Designing an antibody against the ELFN1 fibronectin type-III domain

The target is the fibronectin type-III domain of human ELFN1.

Target sequence: QAEARPLIKVKQLTQNSATITVQLPSPFHRMYTLEHFNNSKASTVSRLTKAQEEIRLTNLFTLTNYTYCVVSTSAGLRHNHTCLTICL

The binder is an antibody Fv with heavy (HC) and light (LC) chains.

Starting design: VH: QITLKESGPTLVKPTQTLTLTCTVSGFSLTDYFMNWIRQPPGKALEWLGVIGRSGDKKYNAAFMSRLTITKDNSKNQVVLTMNNMDPVDTATYYCARVGTSNQLLALDYWGQGTLVTVSS VL: DIQMTQSPSSLSASVGDRVTITCKASQHIVFLLAWYQQKPGKAPKLLIYDASNRATGVPDRFSGSGYGTDFTFTISSLQPEDIATYFCQQYHRNPLTFGQGTKLEIK

Structure prediction before any mutation:
């Protein structure tokens, strides 16, 4: 079977926040997290446990690019599936 | 059809203030980010600054003391003001659009550019 | 500030050749890199965004790849109309910064 990828969409942007939706293809078989990537470092924004989640991202600055990726870990291996970059 | 066009003086004397206007059509300035970029003859492009959808601004620190970017959404105009011009500021000046905020954050449409010469 | 360094600064190739240009960022920029084509007297034209995505209407002989600090731009079969200067540009952090350009000529 072809493996479906997570989808990340922007629902709403304000001057200091963003609301995104994340749609996961198979949440029961992997541990998914939403990660914020700053240079080579990533920090966990939220664990993703549902087939579709709505995440509110706050305390963001305007005119700043923020990159978020859906990451999974399976058998100790980390896999970046889908990324989204937003700018307020 | 999306267009951007820079207009303003092509010759400025040292110490004078440069004012350039970018007139756009085919999209709304309330939906897109607008940048000013310049290219000195034979040299790399230099980013000057950006004005966002709501009018907030960021400038390149190298120019911020003498740089102002404003816009008028109803007139489809973005204005660059740069004080205290010097011959080293001689360049072709471009306005450019950032694509949609969640799909394409590169400069997808550029104006044709206007050469500004700073000399006595 | 993130410095973008292109290699080579100039390149001479024949029609039909595969051309490769590299761009190195002084800091990790994820994949937030674009490639532009600029012909003499003209504004730059966006070819590639997010390191590997072709902009609308760009021929498929143009491609890009990379992640982090090292990026590659390729023309798979050079055409006469591809004579231009090519620039990379990062948009991970302000100020936006551009490579110094690679001037491409036909032998």

The site combines strand residues, including N38, T67 and T85, with loop residues, including N39, L63, N65 and C87. Numbering is sequential along each chain; binder residues carry HC or LC, and unprefixed residues are the target's. All structures and binding effects here are computed predictions, plausible but unmeasured. Each variant is made from, and compared with, the best so far, called the working design.

Problem: HC K58I replaces a lysine that rests against L63. Which is predicted to bind more tightly, the variant or the working design?

Solution: The working design. The variant cannot be placed reliably on the target, so contacts offer no explanation.

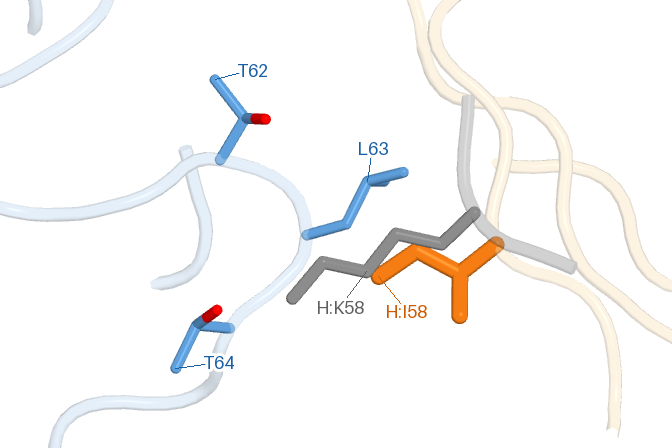
HC K58I near T62, L63 and T64, with the old side chain gray, the new one orange and target residues blue. Throughout, dashed lines are the polar contacts of just the one model drawn; only those that persist from model to model count as bonds in the text.

Problem: LC F31 lies against T67 and C83, and LC H92 hydrogen-bonds to N39. What happens to binding with LC F31N and LC H92I together?

Solution: Predicted binding is roughly unchanged, and the working design stays. LC N31 makes no lasting contact, while LC I92 bonds to N65 through its backbone. LC H28 leaves N39 and LC R93 loses its bond to N38, but LC H28 and LC V30 now meet F37, which may offset the losses.

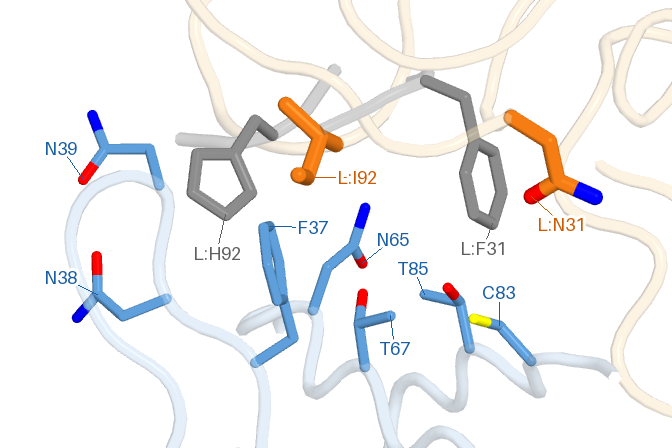
LC F31N and LC H92I near F37, N39, N65, T67 and C83.

Problem: HC R53 hydrogen-bonds to the backbone of C87, and the backbone of LC Y91 bonds to N65. Does combining HC R53S with LC Y91K disrupt association?

Solution: Yes, association is predicted to suffer. No dependable bound structure emerges, and the effects of the two substitutions cannot be separated.

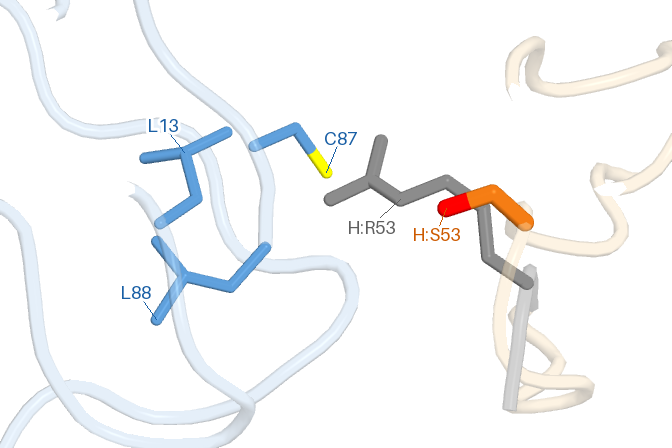
HC R53S near L13, C87 and L88.

Problem: LC V30 only grazes N39 and T67. Does LC V30L enhance binding?

Solution: Yes, it enhances predicted binding and enters the working design. Leucine settles against F37, N39 and T67. Its extra carbon probably lets it reach and bury surface that valine leaves uncovered.

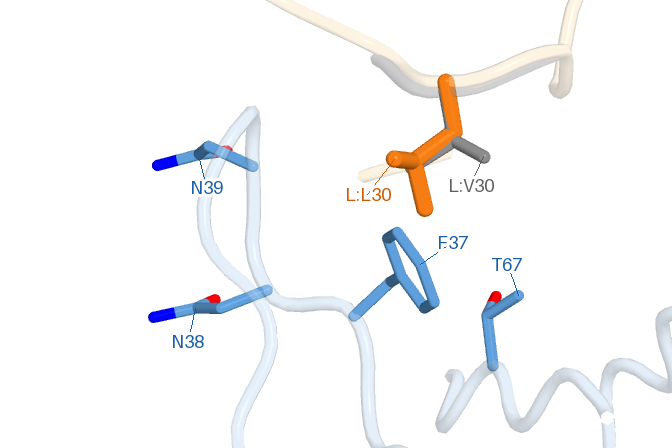
LC V30L near F37, N38, N39 and T67.

Problem: LC R93Y replaces an arginine that hydrogen-bonds to N38. Does the variant or the working design bind more tightly?

Solution: The working design is expected to. Tyrosine bonds to N38 and N39 and leans on N39, while LC H92 loses its own bond to N39. These contacts do not clearly explain the decline, a reminder that a well-connected side chain need not improve the whole interface.

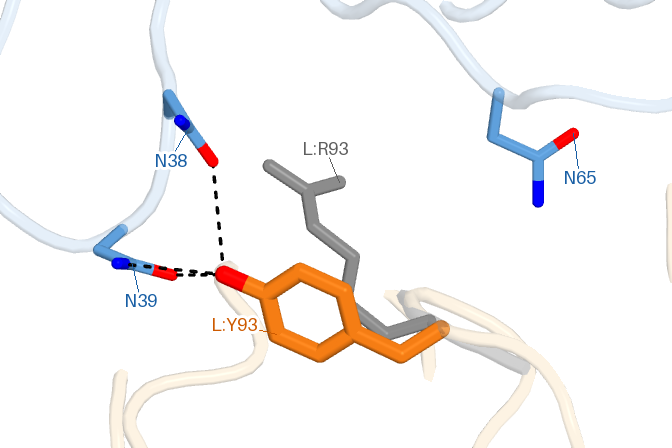
LC R93Y near N38, N39 and N65.

Problem: HC N102 sits against V10. What happens to binding if we go with HC N102I?

Solution: Little changes in the prediction, so asparagine stays. Isoleucine touches L13 as well as V10, but this added hydrophobic contact brings no clear benefit.

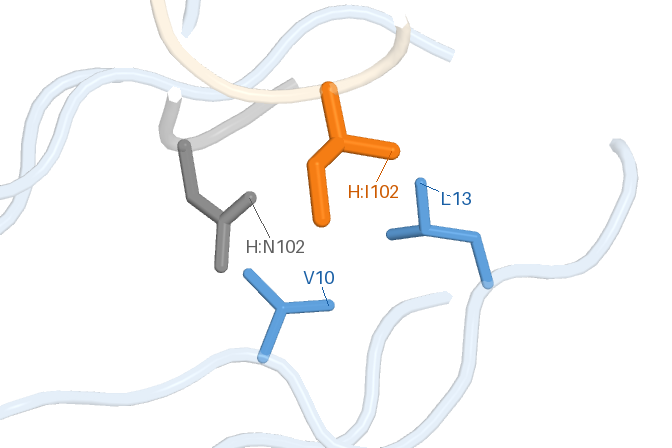
HC N102I near V10 and L13, with the old binder laid onto the new pose.

Problem: The ring of LC F31 contacts T67 and C83. Does LC F31Y disrupt association?

Solution: No, modelled association is promoted, and the substitution is kept. The ring holds its contacts, and tyrosine adds hydrogen bonds to the side chain and backbone of T85. Its hydroxyl is the only chemical difference, so polar pairing with this strand is the likely reason.

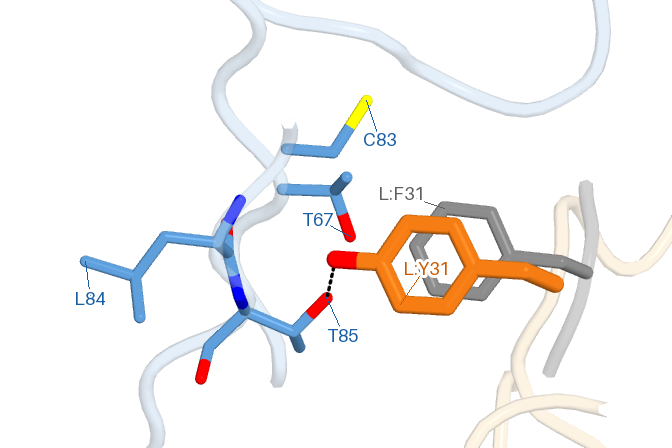
LC F31Y near T67, C83, L84 and T85.

Problem: HC V98 has no consistent target contact, and LC R93 hydrogen-bonds to N38. Does the variant with HC V98R and LC R93S enhance binding?

Solution: Yes, computed binding improves, and both substitutions carry forward. HC R98 hydrogen-bonds to N65, while LC S93 has no steady partner. HC T100 now meets L13 and pairs backbone to backbone with C87, and the LC H92 backbone bonds to N65. Meanwhile, HC N102 leaves V10 and HC L105 leaves C87. The third HC binding loop may be better seated, though neither substitution can take sole credit.

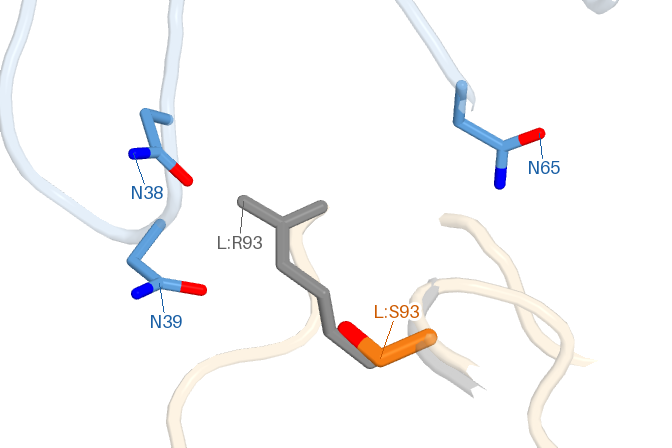
LC R93S near N38, N39 and N65.

Problem: HC K58F and HC R98Y put aromatic rings in place of the lysine on L63 and the arginine bonded to N65. Which binds more tightly, this variant or the working design?

Solution: The working design, by a wide predicted margin. The variant has no trustworthy placement. Rigid rings may fit poorly where long, flexible, positive side chains sat, but either change could be responsible.

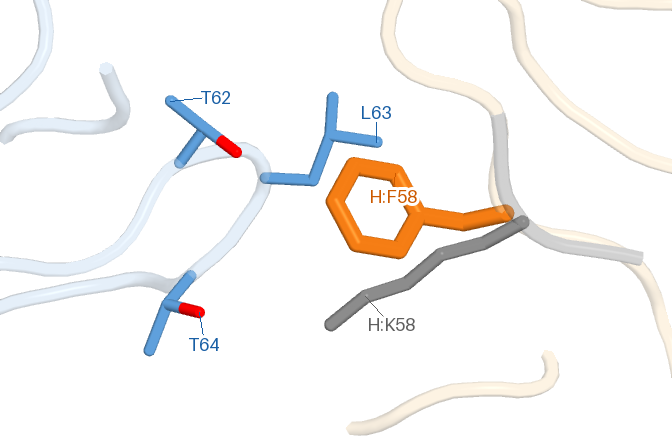
HC K58F near T62, L63 and T64, with the variant laid onto the earlier design's pose.

Problem: LC Y31 touches T67 and C83 and hydrogen-bonds to T85. What happens to binding with LC Y31L?

Solution: It is predicted to become much weaker. Leucine makes no stable contact, and HC T100 also loses its hold on L13 and C87. Hydrophobicity alone apparently cannot replace a flat ring tipped with a hydroxyl.

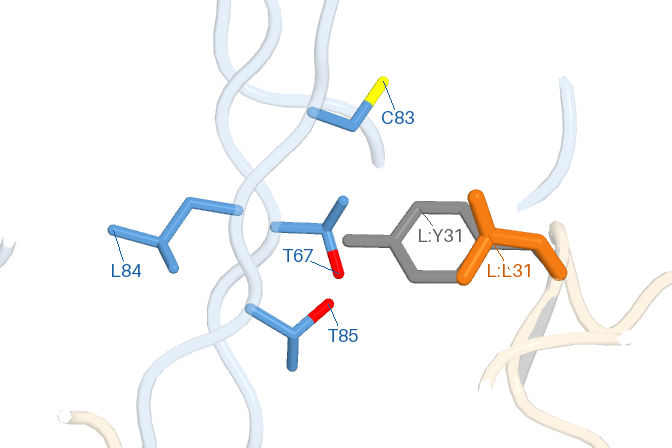
LC Y31L near T67, C83, L84 and T85.

Problem: LC Y31S puts serine in place of the same tyrosine spanning T67, C83 and T85. Does it disrupt association?

Solution: Yes, modelled association weakens. Serine has a hydroxyl but no lasting contact, probably because it is too short. HC N102 gains contact with L84 and a bond to the T85 backbone, which may soften the loss.

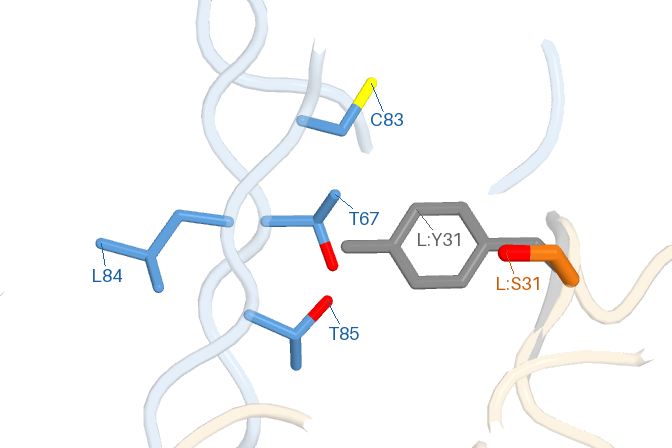
LC Y31S near T67, C83, L84 and T85.

Problem: LC Y31H offers a polar aromatic ring where tyrosine meets T67, C83 and T85. Does it enhance binding?

Solution: No, it reduces predicted binding, so tyrosine stays. Histidine only brushes these residues, suggesting that its smaller ring cannot reproduce tyrosine's packing and reach.

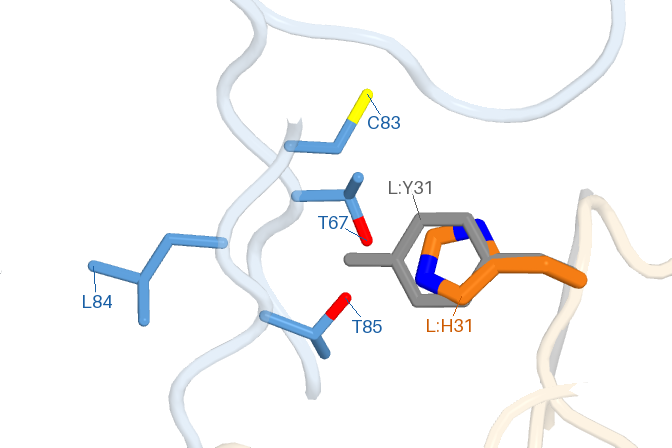
LC Y31H near T67, C83, L84 and T85.

Problem: LC H28 rests on N39 and S40, and LC L32 on T85. Compare the variant carrying LC H28D and LC L32N with the working design: which binds more tightly?

Solution: The working design is predicted to bind far more tightly. Yet new hydrogen bonds form, from LC D28 to S40, LC N32 to T85 and LC N94 to the L63 backbone. HC T100 loses its bond to C87, and LC L30 leaves N39. Polar groups must shed water to enter an interface, and the new bonds may not repay that cost.

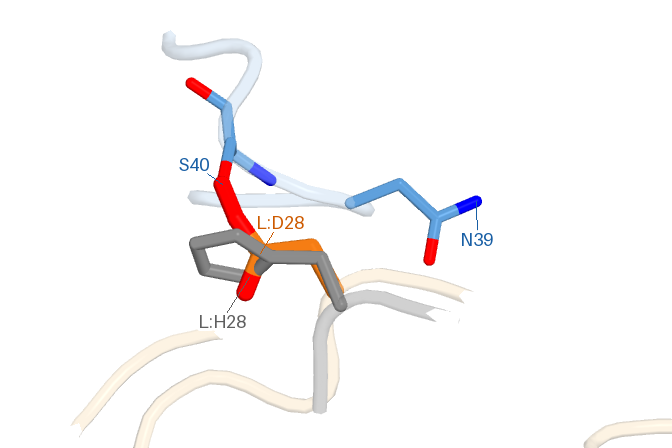
LC H28D near N39 and S40.

Problem: HC F33 contacts L63, C87 and L88, while HC S101 touches I86. What happens to binding with HC F33L and HC S101V?

Solution: It is expected to stay about the same, and neither substitution is kept. HC L33 retains only L63, HC V101 turns to V10 and L13, and HC T100 leaves L13. LC N94 gains a bond to the L63 backbone. Gains and losses may cancel.

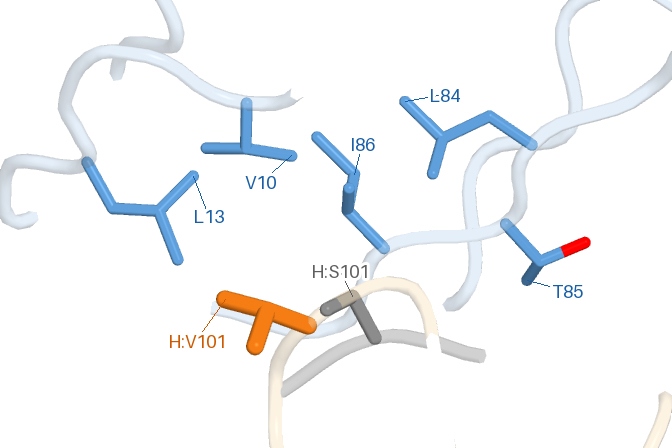
HC S101V near V10, L13 and I86.

Problem: HC G52 lightly touches L63, and HC S54 just reaches Q15. Do HC G52L and HC S54T together disrupt association?

Solution: Yes, predicted association is severely disrupted. Both new side chains pack against those same neighbors, but HC F33 and HC D56 lose L63, and HC D56 loses its bond to T62. Leucine may crowd a space that glycine left open, although its effect is not isolated.

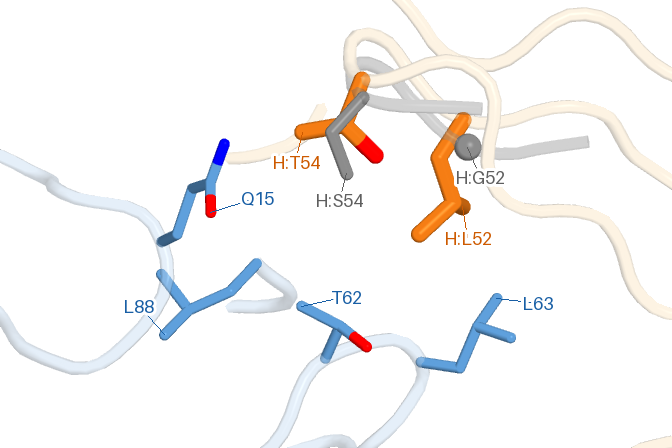
HC G52L and HC S54T near Q15, T62, L63 and L88.

The best design in the series carries HC V98R, LC V30L, LC F31Y and LC R93S. It is predicted to bind far better than the start, and its interface is modelled with confidence.

Final design: VH: QITLKESGPTLVKPTQTLTLTCTVSGFSLTDYFMNWIRQPPGKALEWLGVIGRSGDKKYNAAFMSRLTITKDNSKNQVVLTMNNMDPVDTATYYCARRGTSNQLLALDYWGQGTLVTVSS VL: DIQMTQSPSSLSASVGDRVTITCKASQHILYLLAWYQQKPGKAPKLLIYDASNRATGVPDRFSGSGYGTDFTFTISSLQPEDIATYFCQQYHSNPLTFGQGTKLEIK

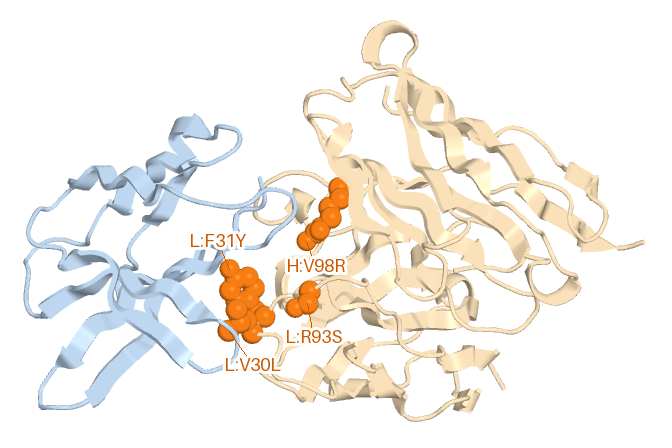
The final complex, with the target pale blue, the binder pale orange and side chains that differ from the start as orange spheres.

On the LC side, the predictions favor side chains long enough to reach the target's strands: leucine at LC 30 against F37 and T67, and tyrosine at LC 31, with its ring on T67 and C83 and its hydroxyl at T85. These preferences have the clearest support, since single substitutions isolate them. LC H28 and LC L32 supply further packing, and the backbones of LC Y91 and LC H92 engage N65.

On the HC side, they favor arginine at HC 98 reaching N65, at least alongside serine at LC 93, with HC T100 paired to the C87 backbone. L63 is best left surrounded by HC F33, HC V50, HC D56 and HC K58.

The predictions disfavor smaller replacements for LC Y31, isoleucine at HC 58 and tyrosine at LC 93. Paired substitutions also caution against added bulk at HC 52 and HC 54, and against small polar replacements at LC 28 and LC 32, even when these form hydrogen bonds. Extra hydrophobic contact around V10 and L13 offers no clear predicted gain.